# Designing a minibinder against the ribonuclease VapC

The target is VapC from Glycomyces, a member of a family of ribonucleases best known as the toxins of bacterial toxin–antitoxin systems. Its binding site is largely helical and mixes hydrophobic side chains with charged ones.

Target sequence: MIVVDASVLAPALVSFSDSDRRLRAALQEHELAAPGHVNLEVMSILRKYCRRKVLTEERAALAFFDLCELDLERVPTAAFELRIWELRHNFTSYDAAYVALAERFAAELWTFDRKLAAAPGADCVIRVPDSD

Starting binder, 72 residues: GRGFVDYESMSLEELAKAAKEDIESAFRKYSGKDEEKREAVEKGIRLIDKALKAGSRSLIYKFFAKYLGIVM

Predicted structure:
Amino acid sequence: MIVVDASVLAPALVSFSDSDRRLRAALQEHELAAPGHVNLEVMSILRKYCRRKVLTEERAALAFFDLCELDLERVPTAAFELRIWELRHNFTSYDAAYVALAERFAAELWTFDRKLAAAPGADCVIRVPDSD
Amino acid sequence: GRGFVDYESMSLEELAKAAKEDIESAFRKYSGKDEEKREAVEKGIRLIDKALKAGSRSLIYKFFAKYLGIVM
């Protein structure tokens, strides 16, 4: 079990490069979980890819449909919101949701957000996957 | 559960096959016995086959996304 954020899910769904294919392979070795709002965050990234013209609208739609069918445990934040609140001094509430969920599952949090990975106060390992 | 799909590594023939199978599977799962959507699936399959004969990956993506969206 690992907790994944949208910065990890979006490139895995789209696969721009060979490193993204390796990311997919690594993710497929684990059961995946995320806070219940993760789909909205992935949709925002896919929209941004389209505005920047690095992704076609058709390919973005397929990535979104794949996200909807992905075997990903989406956990409502109400189940751990007191821990999110405790983390407020070191994390935004959005980042704290991922940290708190990872702590709850005794799992690693995988993210490409280096500021999140460097922040103190988490009781879980926060890992930046190797993109090379 | 469904994993990650690598559309870009597929040949045009593989992509067209995957598109038709996904559209049919989504229709059975989400649309059931909706006759208008069944007719849309049949049209989507024909258009994907035409796009394959034209050698156009972009048209396959276009029809795949369109008709998958109709049935999901």

The structures here are computer models, and every outcome is a prediction drawn from them, not a measurement.

The binder's N-terminal loop reaches a hydrophobic patch around target L13 and L27, along with the arginines R21, R24 and R59. Its helix 1 meets target E69, and its helix 3 lies against target L62 and F65. Each mutant is compared with the reference, the best design so far. All changes are made in the binder.

## The N-terminal loop and the contact with target E69

We begin with E8R. Binder E8 lies against target R59 and forms a salt bridge with it. The mutant ranks far lower, and its position on the target can no longer be modelled reliably. Reversing the charge probably turns an attraction into a repulsion.

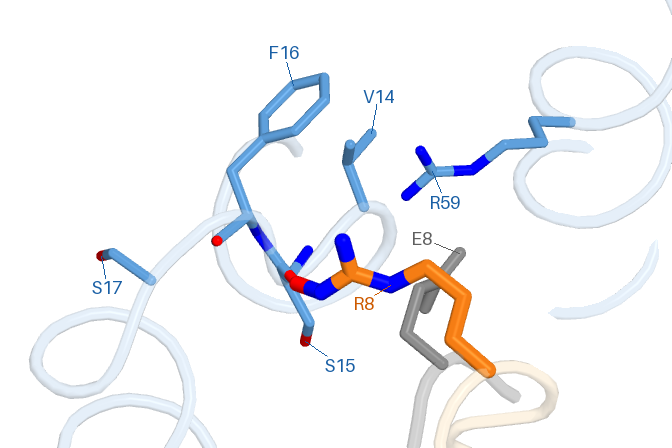
E8R near target V14, F16 and R59, with the old side chain in gray, the new one in orange and target residues in blue. Dashes in these pictures mark polar contacts in a single prediction; the text goes by what most predictions agree on, which may be fewer bonds.

In F4Q/Y30F, binder F4 starts out nestled among target A12, L13, R24, L27, Q28, L32 and L70, while Y30 touches and hydrogen-bonds to target E69. The pair drops far down the ranking, with no dependable binding arrangement. Glutamine is a polar substitute in a largely hydrophobic pocket, and phenylalanine lacks tyrosine's hydroxyl. Either could be responsible.

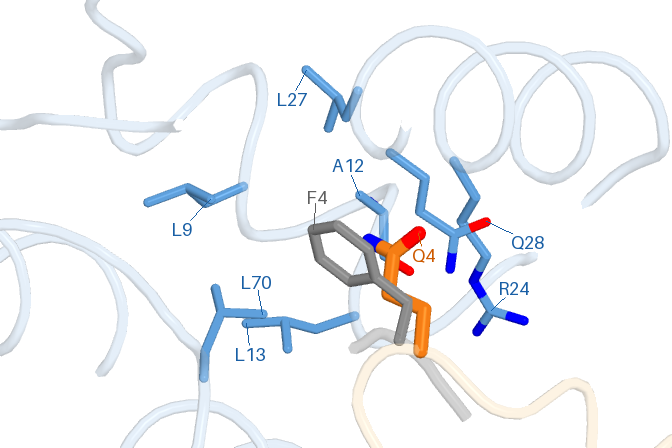
F4Q, overlaid on the earlier pose, among target L13, R24, L27 and L70.

## Helices 1 and 2

G44A alters a helix 2 position that has no lasting contact with the target. The ranking is about unchanged, so the starting design remains the reference. A44 also stays clear of the target. Alanine generally suits a helix better than glycine, but here it brings only scattered gains and losses of contact elsewhere.

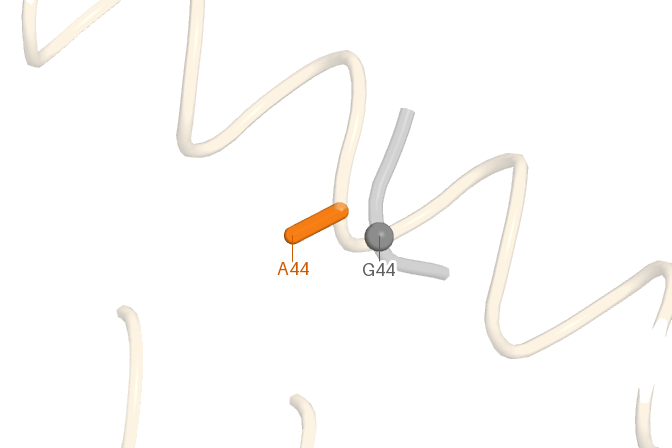
G44A, with no target residue close enough to draw.

Y30H replaces the binder tyrosine that leans on target E69 and hydrogen-bonds to it. This mutant ranks about level with the reference and is not kept. H30 retains the hydrogen bond but loses the packing, which suggests that a smaller polar ring is enough here.

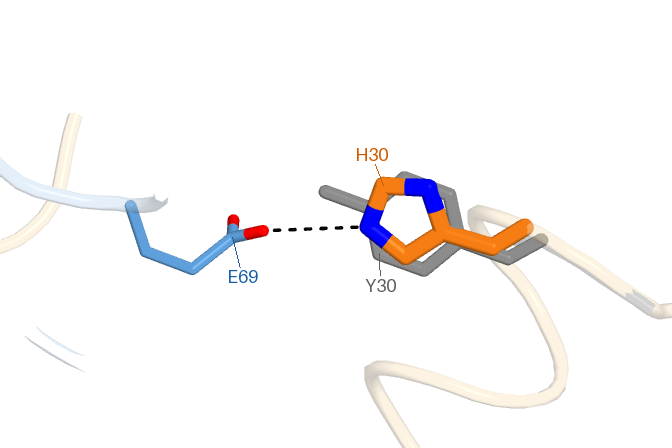
Y30H beside target E69.

Next comes A18F, at a helix 1 alanine that does not steadily touch the target. It ranks higher and becomes the reference. F18 makes no steady contact either, although binder R2 gains a backbone hydrogen bond with target E69. The larger side chain may adjust the binder's internal packing, but the contacts do not establish a cause.

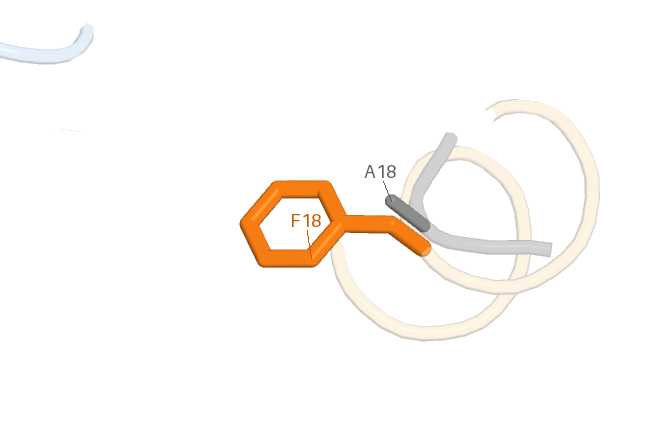
A18F, with no target residue within drawing range.

## Around target L62, F65 and D66

Binder Y7 rests against target R59, L62 and D66 and hydrogen-bonds to D66. With Y7D, the design ranks far lower and has no trustworthy placement. Aspartate removes the ring and would bring a negative charge close to D66, both plausible penalties.

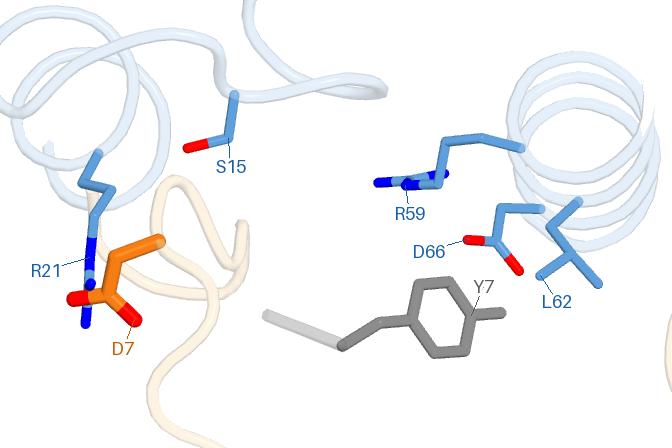
Y7D, overlaid on the earlier pose, near target R59, L62 and D66.

F64L/M72H changes binder F64, which touches target L62, and the terminal M72, which touches target F65 and E69. The mutant ranks neither clearly higher nor lower, and the reference stays. L64 still reaches L62, while H72 keeps F65 and trades E69 for C68. Binder Y30 loses its hydrogen bond to E69, among other shifts. Both changed positions appear to have some latitude.

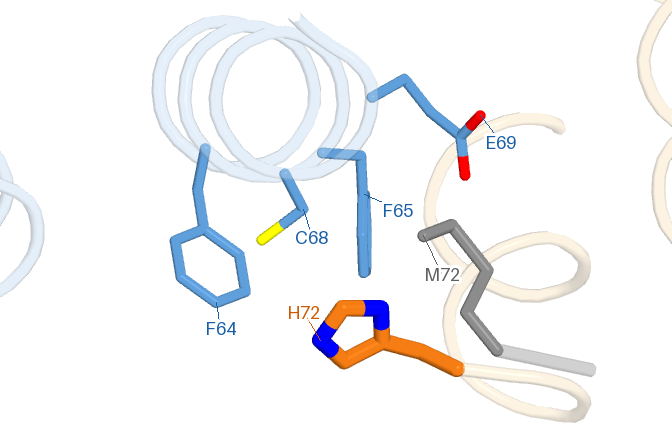
M72H near target F65, C68 and E69.

D22Y/G44A combines a helix 1 change with the helix 2 alanine seen earlier. Neither original residue has a steady target contact. Together they rank higher, and both join A18F in the reference. Y22 hydrogen-bonds to target D66 and lies against E69, while A44 remains out of contact. Binder V5 also comes to touch D66, and R2 loses its salt bridge there.

Since G44A alone made little difference in an earlier background, D22Y is the likelier source of the gain. It replaces a negative charge near an acidic surface with a longer side chain that can donate a hydrogen bond.

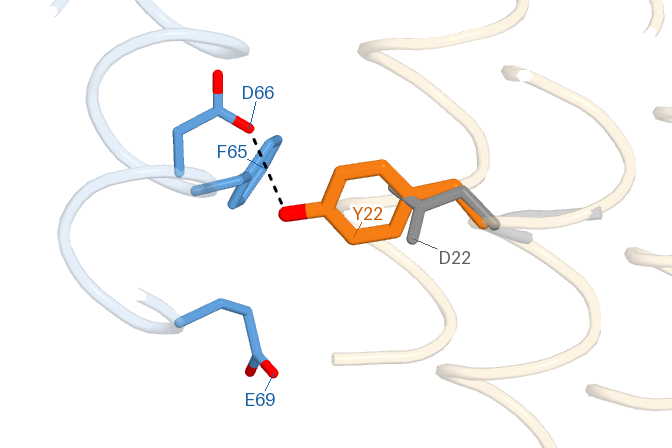
D22Y beside target F65, D66 and E69.

## The loop and helix 1, facing the target's arginines

D6T/Y7V alters two neighbours in the loop. In the current reference, binder D6 forms a salt bridge with target R24, and Y7 has its contacts with R59, L62 and D66. The result ranks far lower, and the model cannot settle on a complex. Threonine lacks the charge and valine lacks the reach and the hydroxyl, but their effects cannot be separated.

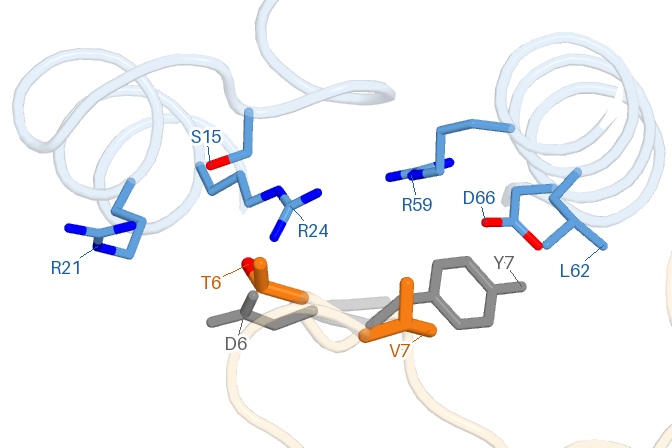
D6T/Y7V, overlaid on the earlier pose, near target R21, R24, R59, L62 and D66.

K17E reverses a charge on helix 1, where the lysine has no persistent contact with the target. The mutant ranks higher and is carried forward as the reference. E17 has no steady partner either, but binder D6 regains a salt bridge with target R21, and Y61 regains contact with target R59. A more negative binder may suit these arginines, though any such effect is indirect.

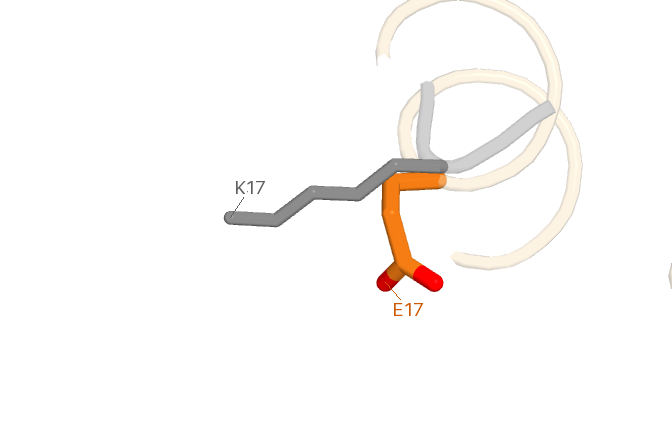
K17E, with no target residue near enough to show.

Y7F removes only the hydroxyl from the binder ring that lies against target R59, L62 and D66 and hydrogen-bonds to D66. It ranks far below the reference. F7 still touches R59 and L62 but loses D66 entirely. Binder Y22 also loses its hydrogen bond to D66, and a new one from the V5 backbone evidently does not compensate. The hydroxyl seems to organize the polar contacts around this aspartate.

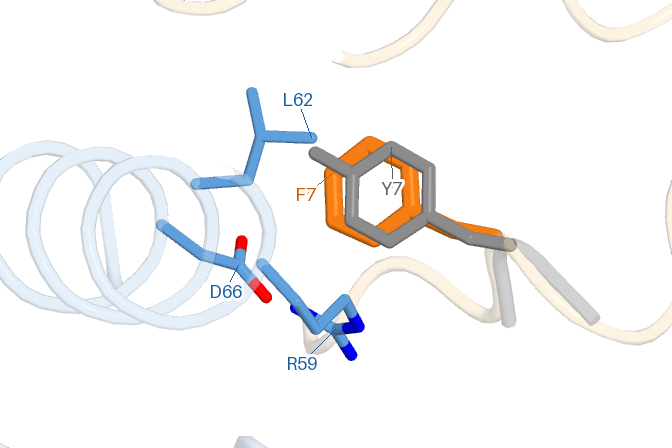
Y7F beside target R59, L62 and D66.

In D6W/Y7E, the residues replaced are binder D6, now paired with target R21 and R24, and Y7, with its ring contacts and its bond to D66. A far lower ranking follows, without a credible docked structure. Tryptophan cannot form the salt bridges, and glutamate would set acid against acid, so both changes are suspect.

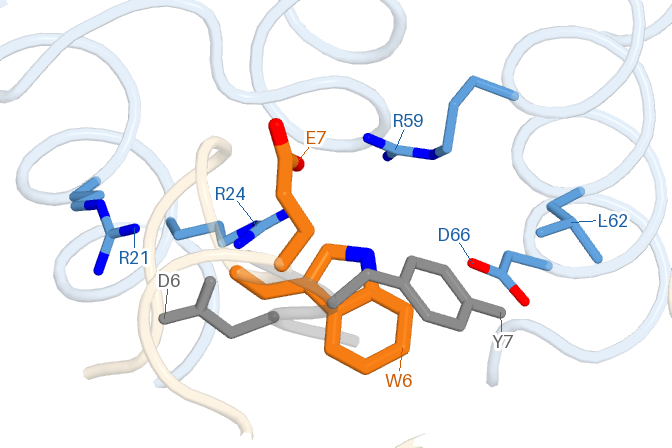
D6W/Y7E, overlaid on the earlier pose, near target R21, R24, R59, L62 and D66.

Binder S9 only grazes target R21. S9E ranks much the same as the reference and is left behind. E9 does form a salt bridge with R21, but an exposed ion pair competes with water, and this arginine already has binder D6 as a partner. That may be why the new contact adds so little.

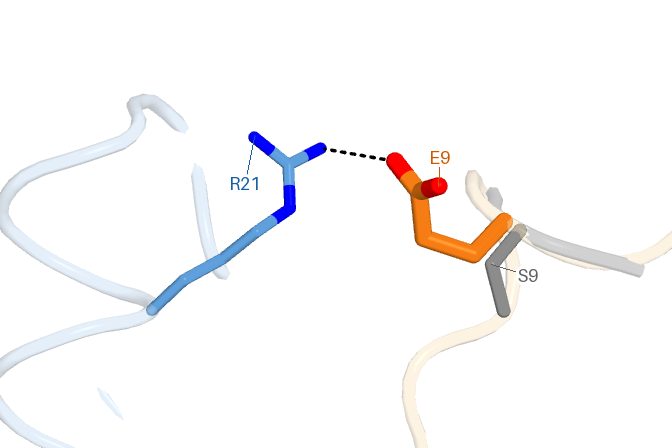
S9E beside target R21.

## Helix 3 and the loop beside target L62

Y61L/F64Y changes binder Y61, which lies against target R59 and L62, and F64, which also meets L62. This combination ranks far lower. L61 merely brushes target E58 and L62, while Y64 keeps its L62 contact. Binder K62 picks up target E58, and Y22 loses its hydrogen bonds to D66 and the F65 backbone. Losing the broad ring at 61 is a plausible cause, though neither change is tested alone.

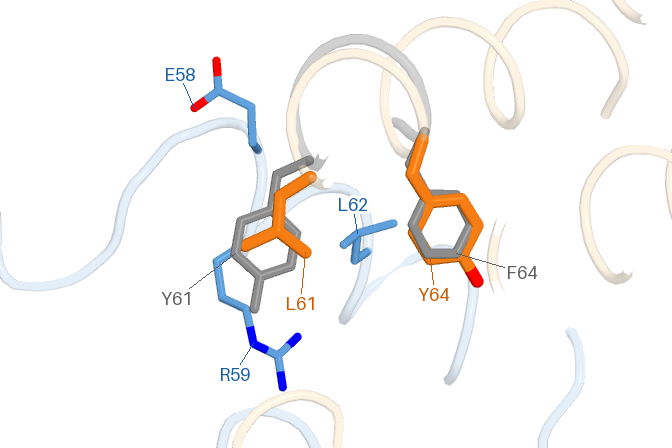
Y61L/F64Y near target E58, R59 and L62.

F64N puts a small polar residue in place of the binder ring that touches target L62. Its rank holds about steady, and the reference is retained. N64 still meets L62, while binder Y22 gains a hydrogen bond to the backbone of target D66 and loses its packing with E69. As with leucine earlier, position 64 seems not to need an aromatic ring.

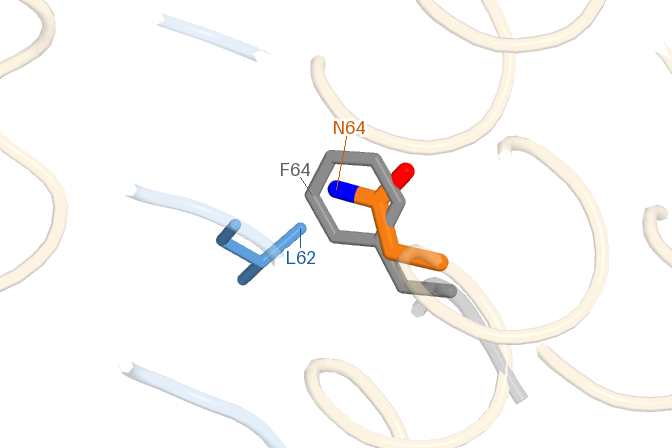
F64N beside target L62.

D6Y/Y7H replaces binder D6, the partner of target R21 and R24, and Y7, which spans R59, L62 and D66. The mutant ranks far lower. Y6 touches R24 and hydrogen-bonds to target Q28, but the salt bridges are gone. H7 keeps a hydrogen bond to D66 without tyrosine's packing. The remaining polar contacts apparently cannot make up for the combined losses.

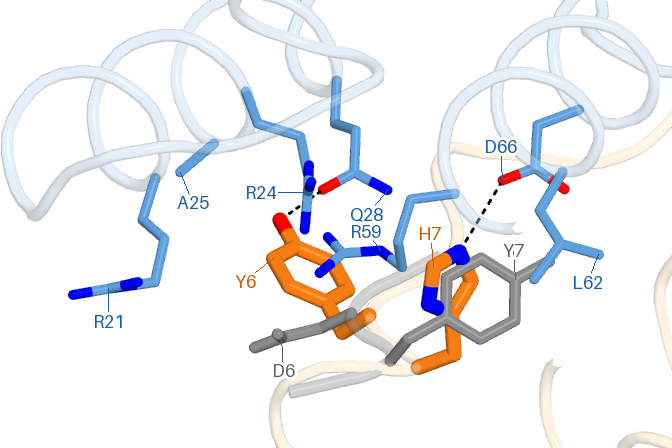
D6Y/Y7H near target R21, R24, Q28, R59, L62 and D66.

## The complete interface

The best design carries K17E, A18F, D22Y and G44A. It ranks far higher than the start, and its interface is predicted with confidence. Of the changed residues, only Y22 steadily contacts the target.

Final binder: GRGFVDYESMSLEELAEFAKEYIESAFRKYSGKDEEKREAVEKAIRLIDKALKAGSRSLIYKFFAKYLGIVM

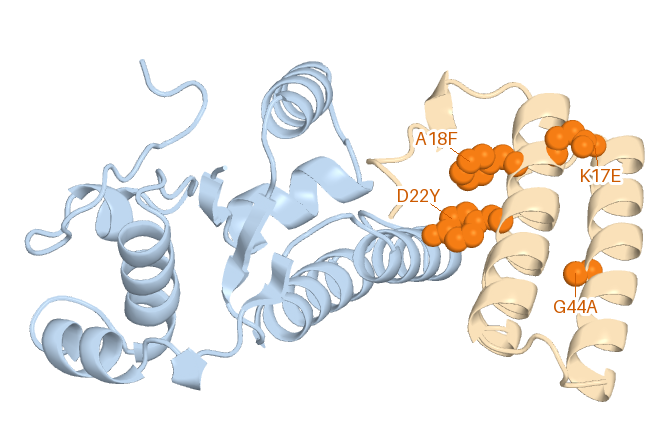
The final complex, with the target in pale blue, the binder in pale orange and the side chains that differ from the start as orange spheres.

The predictions favor keeping the binder's N-terminal loop intact. The clearest needs are tyrosine at 7, offering both a ring to target R59 and L62 and a hydroxyl to D66, and an acid at 8 facing R59. The models also support a large hydrophobic residue at 4, an acid at 6 for target R21 and R24, and an aromatic ring at 61, although these positions are changed only in pairs.

On helix 1, the predictions favor tyrosine at 22 against target D66 and E69, with E17 and F18 helping indirectly. Position 30 accepts tyrosine or histidine, and positions 9, 64 and 72 tolerate some variation. The changes to avoid are a positive charge at 8, an acid or the loss of the hydroxyl at 7, and combinations that strip away the loop's hydrophobic and charged anchors.